# A minibinder against a blue copper domain

A histidine on a short helix marked this site, flanked by leucines, a phenylalanine and loops rich in small residues. The target was a blue (type 1) copper domain-containing protein from Sphingomonadales, possibly just one domain of it, and the binder was a helical miniprotein of 70 residues.

Target: MADAQVVEVELSNFDFTPSTIRLDADKAYALHIVNTASGGHDFTAPEFFAASRVAPEDVASVRDGQVELGGGQTATIHLVPSAGTFSLICTHTGHALLGMKGTIVVS

Starting binder: QRNFSRRELRRIFMSFRRMVRKNFSLEEFRGLSREKAEMLYSEFGRKNYGPEAARQLLAYLDEAVRVVLQ

Predicted starting complex, target first:
């Protein structure tokens, strides 16, 4: 896993940065998710995670296609994604309404 | 033209407060513009009471916000 390409995603109020995450299919990534806000956010993309091979040591961190992060927390998910275009949202009530949406494009 | 009783309004404001405090820190909620607080409250009203009631509830936005912050 030390050789996986790192992809950084910031969770903030009320954004994913970048809002479009572009990955190559069948390549290994370390998805580094950082919540820089003081309140909780999540990275929810059930179709993306279902289409990915998630490293066994990280499966517990992806509950029902979701990575939940309290304020200031981080998570790293090692995965190999399959090709597709996938929706990304924060599921905390109101956050997606306020702009916390994204897209994951794997090609 | 629906009028809300004081009892109904208290129930609605407390439900809104509960939703906001579960999903936002107070700092995050205080940081919302009036426009964004209105969006959140309007969506809460639509989901829980329907679009007609939500429009009528907008008259109480300031009181609803005040209850959240108490």

All structures and outcomes described here came from a structural model and, however plausible, remain untested predictions. Each mutant was made by editing the running best, initially the starting binder, and was compared with it.

## 1. Phe24 to Pro and Lys36 to Glu

Phe24 to Pro with Lys36 to Glu presumably made the binder far inferior to the running best. Phe24, in a binder loop, had rested against the target's Phe14, Gly94, His95 and Leu98, while Lys36, in helix 3, had met Leu98. The mutant could not be placed reliably, and neither edit could be blamed individually.

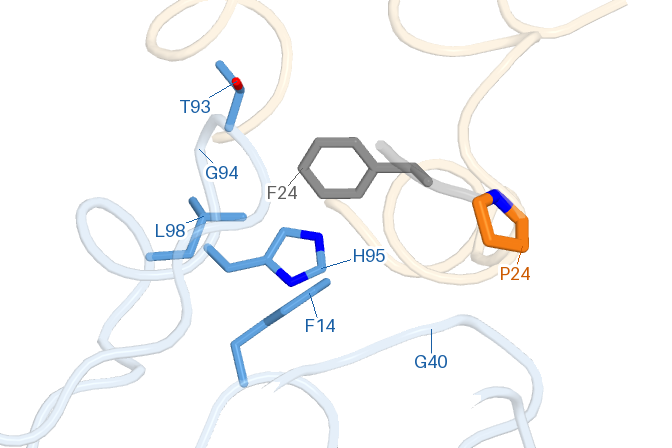
Phe24 to Pro laid onto the earlier pose near Phe14, Gly94, His95 and Leu98, with the old side chain gray, the new orange and target residues blue. Here and below, any dashes link polar atoms that lie close in one sampled model; the text goes by what most predictions agree on, which may be fewer bonds.

## 2. Phe24 to Thr

Of the running best and the Phe24 to Thr mutant, the predicted better binder was the running best, by far. No dependable pose emerged. Threonine, small and partly polar, probably could not cover the target surface from Phe14 to Leu98 as the aromatic ring had.

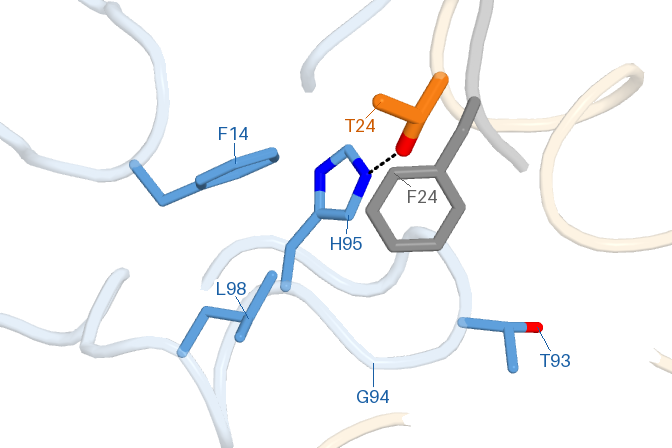
Phe24 to Thr beside the target's Phe14, Gly94, His95 and Leu98.

## 3. Asn23 to Asp and Leu32 to Tyr

Predicted affinity fell sharply with Asn23 to Asp and Leu32 to Tyr. Asn23, in helix 1, had lain against the target's Thr93, hydrogen-bonding to that residue's backbone and, through its own backbone, to His95. Leu32, in a loop, had touched the target's Phe14 and Leu98. Aspartate lacks the amide donor and tyrosine adds bulk, so either might explain the uncertain pose.

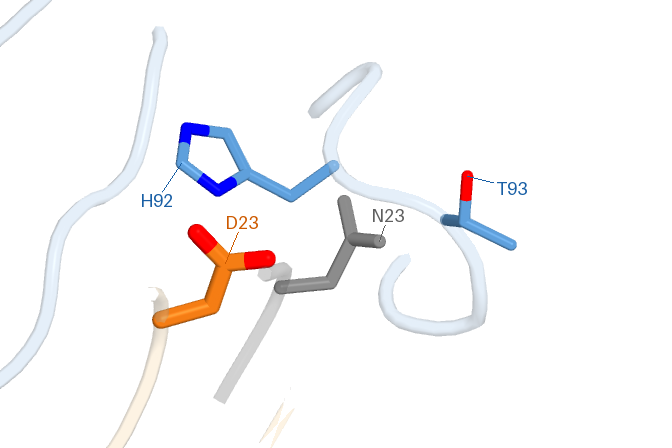
Asn23 to Asp laid onto the earlier pose, near the target's His92 and Thr93.

## 4. Leu40 to Gln

The computed change in binding for Leu40 to Gln was a large decrease, with no credible docking. Leu40, in helix 3, had only grazed the target's Gly94 and Leu97. Such slight contact did not explain the loss, though the leucine may have supported the binder's own core.

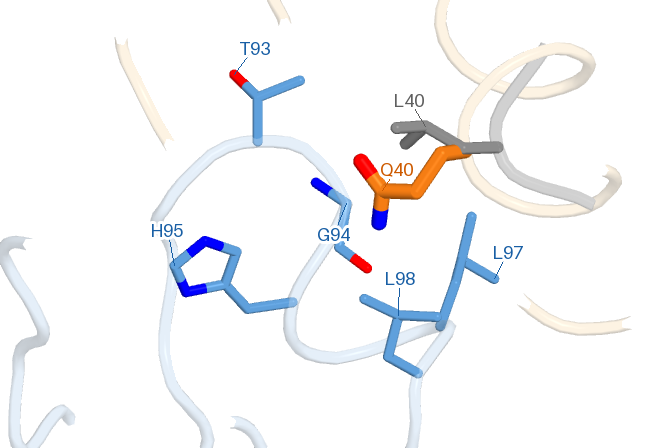
Leu40 to Gln near the target's Gly94, Leu97 and Leu98.

## 5. Asn23 to Arg

Asn23 to Arg was expected to leave the binder much weaker than the running best. The model found no secure placement. Arginine can donate hydrogen bonds, but was probably too long to reproduce the short amide's fit against the target's Thr93.

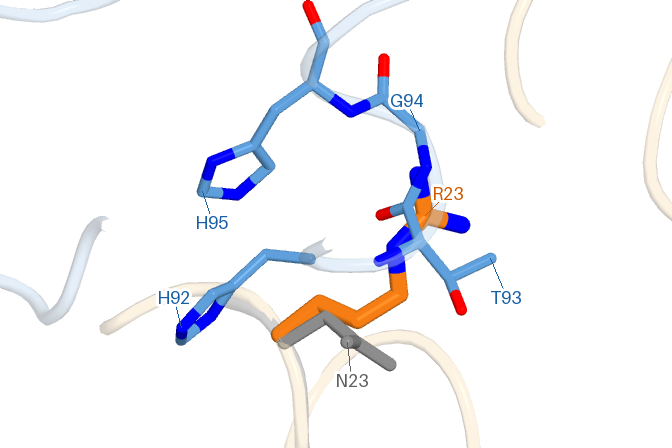
Asn23 to Arg laid onto the earlier pose, near the target's His92, Thr93 and His95.

## 6. Phe24 to Leu and Glu28 to Gln

Between the running best and the mutant bearing Phe24 to Leu and Glu28 to Gln, the prediction favored the running best. Glu28, in helix 2, had touched the target's Asn13 and hydrogen-bonded to the Gly39 backbone. Glutamine removed its charge, while leucine kept position 24 hydrophobic without a ring. The resulting pose was too uncertain to interpret.

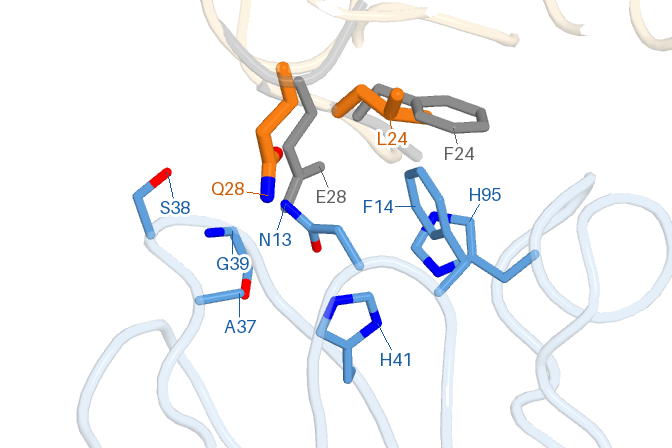
Glu28 to Gln and Phe24 to Leu laid onto the earlier pose, near the target's Asn13, Phe14, Gly39 and His95.

## 7. Glu28 to Gln

Predicted affinity rose with Glu28 to Gln alone, and this mutant became the running best. Gln28 exchanged the bond to the target's Gly39 backbone for hydrogen bonds to Asn13 and His41, and nestled against Asn13, Phe14 and Gly39. A neutral amide was probably easier to bury here than a carboxylate. The result also implicated Leu24 in the previous loss.

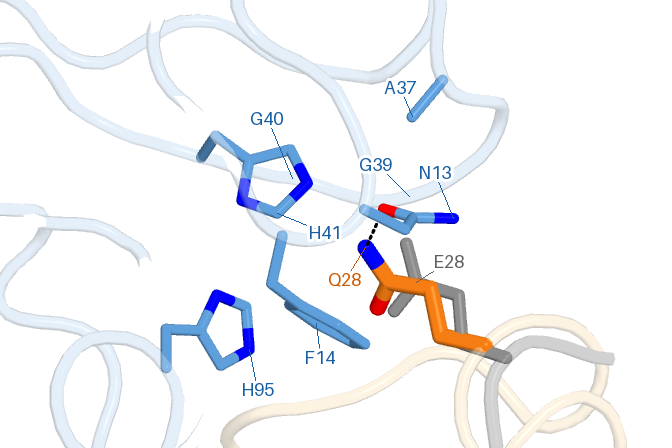
Glu28 to Gln among the target's Asn13, Phe14, Gly39 and His41.

## 8. Leu32 to Met

For Leu32 to Met, the modelled change was a steep drop in binding. Leucine had bridged the target's Phe14 and Leu98, whereas the mutant had no trustworthy pose. Since both side chains are hydrophobic, leucine's branched shape may have mattered.

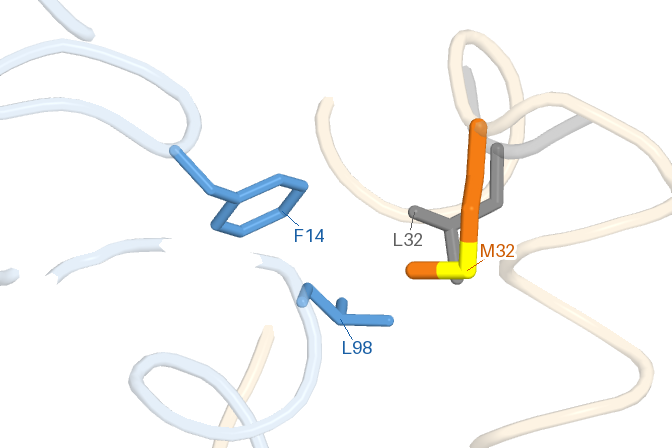
Leu32 to Met beside the target's Phe14 and Leu98.

## 9. Asn23 to Arg, with Gln28

Asn23 to Arg, now on the Gln28 background, presumably made the binder far poorer than the running best. Placement was again unreliable, suggesting that Gln28 could not compensate for disturbing the hydrogen bonds to the target's Thr93 and His95.

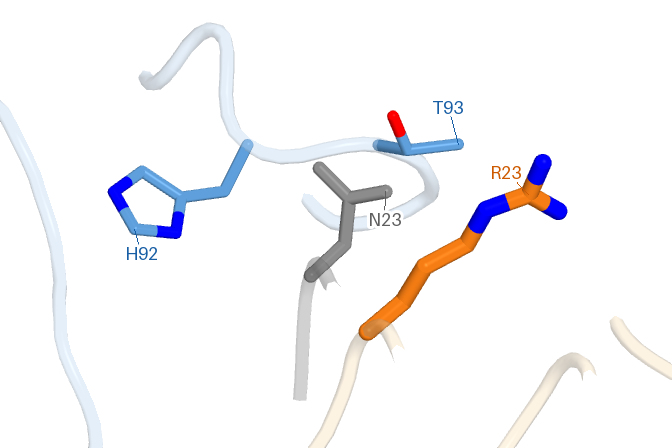
Asn23 to Arg near the target's His92 and Thr93.

## 10. Asn23 to Tyr

Set against the Asn23 to Tyr mutant, the running best was predicted to bind much better. The pose shifted: Tyr23 lay against the target's Phe14, Gly39, Gly40, His41 and His95, hydrogen-bonding to His92, to the Gly40 backbone and, through its own backbone, to Asn13. The binder's Lys47 reached Thr93 and bonded to the Thr91 backbone.

However, the binder's Met19 left Thr93, and Phe24 left Gly94 and His95. The new contacts apparently did not repay the loss of the original fit.

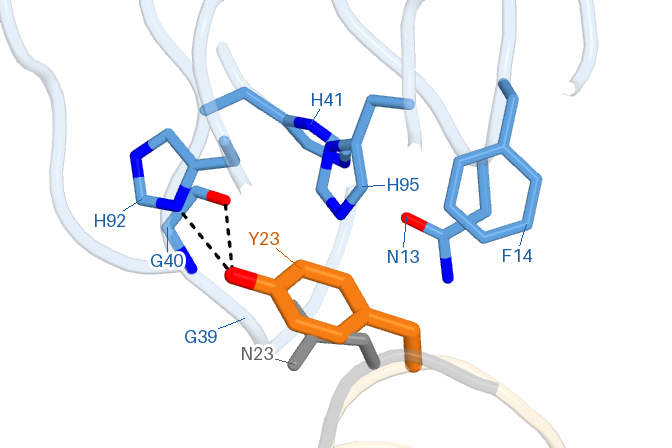
Asn23 to Tyr, with the old binder laid onto the new pose, near the target's Phe14, Gly40, His41, His92 and His95.

## 11. Lys36 to Met

Expected affinity dropped steeply with Lys36 to Met, and no clear binding mode remained. Methionine might have imitated lysine's hydrocarbon stem against the target's Leu98, so that contact alone did not account for the result.

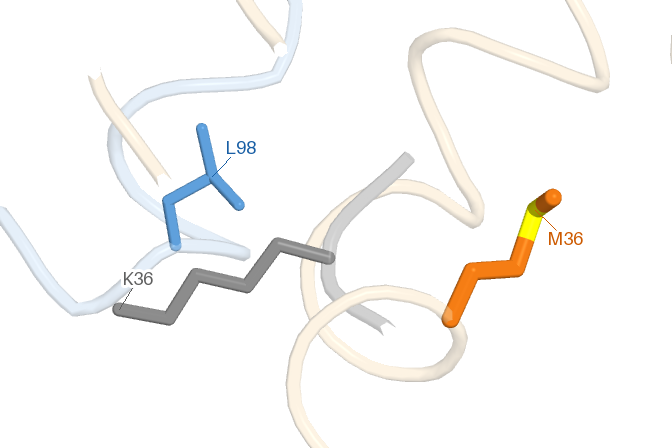
Lys36 to Met beside the target's Leu98.

## 12. Ser25 to Gln

The predicted effect of Ser25 to Gln was a large decrease in binding. This loop serine had merely brushed the target's Ser38 and Gly39, yet the mutant could not be docked convincingly. Glutamine may have crowded the target loop or disturbed the start of the binder's helix 2.

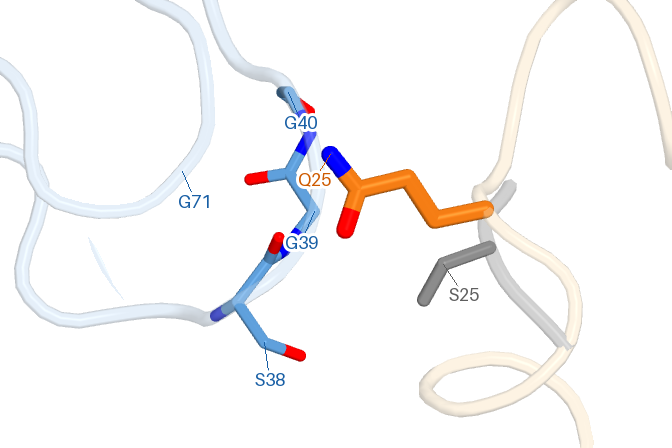
Ser25 to Gln laid onto the earlier pose, near the target's Ser38 and Gly39.

## 13. Met19 to Ser

Met19 to Ser presumably left the binder far inferior to the running best. Methionine had reached from helix 1 to the target's Thr93, whereas serine, probably too short, made no lasting contact. The binder's Leu40 settled against Gly94 and Leu98, apparently without making up the difference.

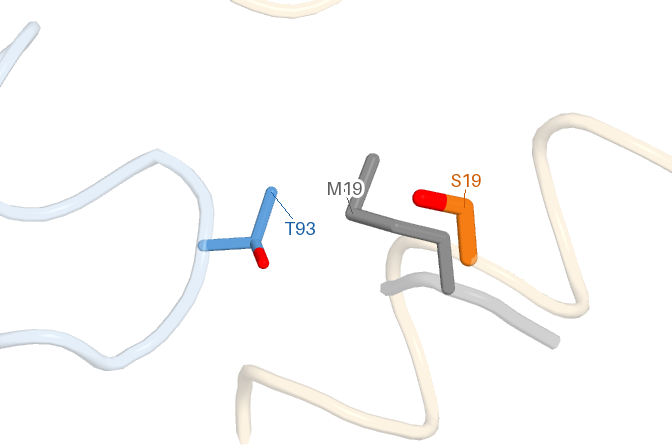
Met19 to Ser near the target's Thr93.

## 14. Arg18 to Glu and Gln28 to Glu

Of the running best and the mutant with Arg18 to Glu and Gln28 to Glu, the computed stronger binder was the running best. Position 18, in helix 1, made no persistent target contact in either form. Glu28 recovered its bond to the target's Gly39 backbone but lost those to Asn13 and His41. This reversal of mutant 7 could explain the decline, though a contribution from Glu18 was not excluded.

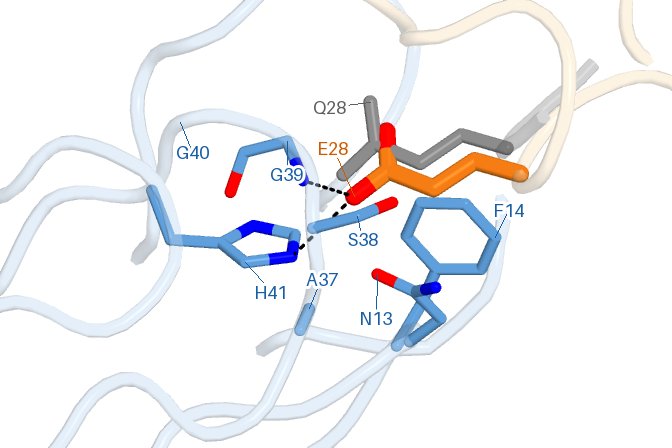
Gln28 to Glu among the target's Asn13, Phe14, Gly39 and His41.

## 15. Ser25 to Arg and Glu27 to Arg

Predicted affinity went down greatly with Ser25 to Arg and Glu27 to Arg. Glu27, in helix 2, had hydrogen-bonded to the target's Ser38, which Ser25 also skimmed. The pose became doubtful, perhaps through bulk or added positive charge, but the edits could not be separated.

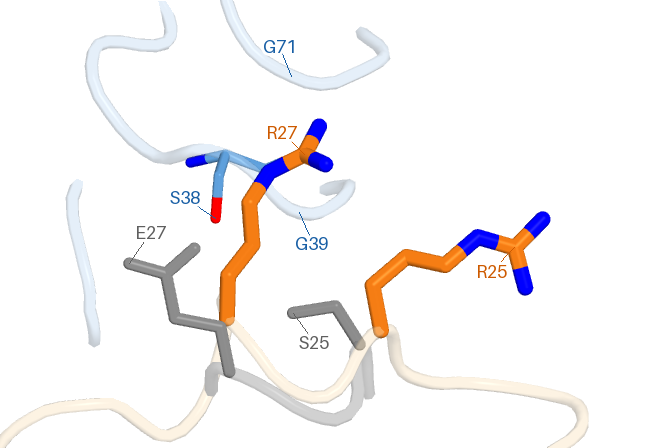
Ser25 to Arg and Glu27 to Arg laid onto the earlier pose, near the target's Ser38 and Gly39.

## 16. Glu27 to Asp and Gln28 to Met

The modelled change for Glu27 to Asp with Gln28 to Met was an increase in binding, and both edits were carried forward. The shorter Asp27 lost the hydrogen bond to the target's Ser38, keeping only a glancing contact. Met28 gave up glutamine's hydrogen bonds but fitted against Asn13, Phe14, Gly39, His41 and His95, while the binder's Leu32 lost touch with Leu98. Flexible, nonpolar packing among these rings plausibly outweighed the lost bonds, although neither edit was tested alone.

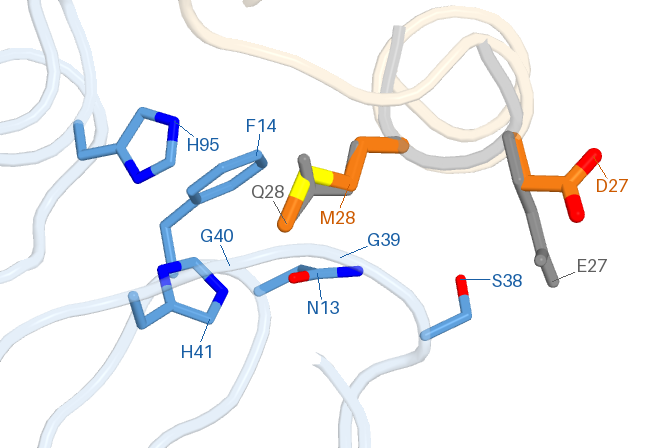
Gln28 to Met and Glu27 to Asp near the target's Asn13, Phe14, Ser38, His41 and His95.

## 17. Phe24 to Glu

Phe24 to Glu was predicted to make the binder much weaker than the running best, and left its position unresolved. A carboxylate probably suited the largely nonpolar surface around the target's Phe14 and Leu98 poorly. Like the other replacements here, it lacked phenylalanine's broad, flat face.

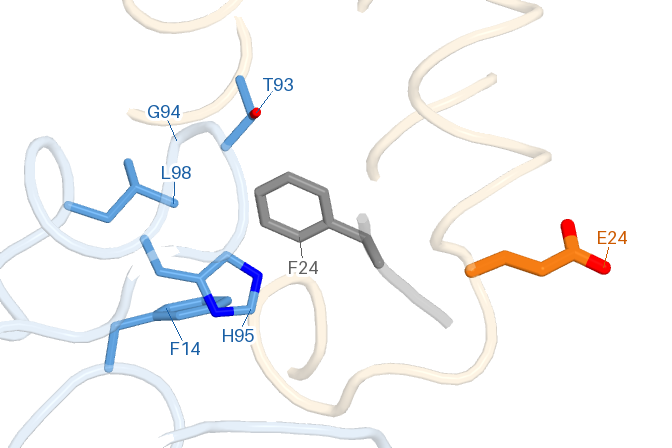
Phe24 to Glu laid onto the earlier pose, near the target's Phe14, Gly94, His95 and Leu98.

## What the target wanted

Mutant 16 was the overall best, differing from the start by Glu27 to Asp and Glu28 to Met. It was predicted to bind far better than the starting design, with a confidently modelled interface.

Final binder: QRNFSRRELRRIFMSFRRMVRKNFSLDMFRGLSREKAEMLYSEFGRKNYGPEAARQLLAYLDEAVRVVLQ

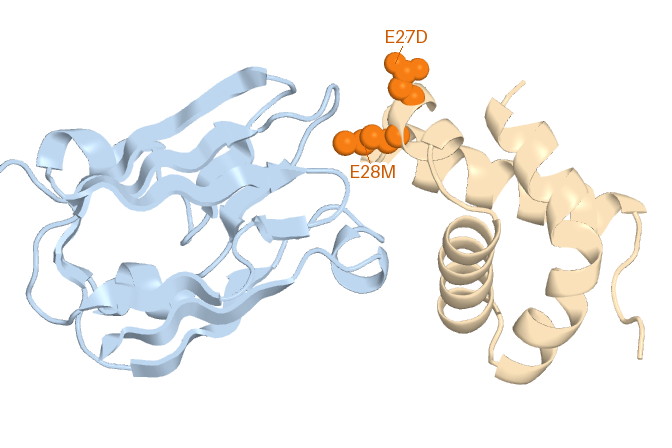
The final complex, with the target pale blue, the binder pale orange and side chains differing from the start as orange spheres.

The predictions favored a binder with an aromatic Phe24 against the target's Phe14, Gly94, His95 and Leu98, and a short amide, Asn23, bonding to the Thr93 backbone. They favored the long, nonpolar Met19 over Thr93 and the branched Leu32 against Phe14. Position 28 did best uncharged, reaching Asn13, Phe14 and His41, with glutamine or, alongside Asp27, methionine. On helix 3, Lys36 covered the target's Leu98, while Met39 and Glu43, never varied, covered Leu97.

The changes to avoid, by these predictions, were losing the ring at binder position 24, enlarging Asn23 or Ser25, shortening Met19, making Leu40 polar and restoring a negative charge at position 28. Even methionine, a seemingly mild substitute, was disfavored in place of Leu32 or Lys36.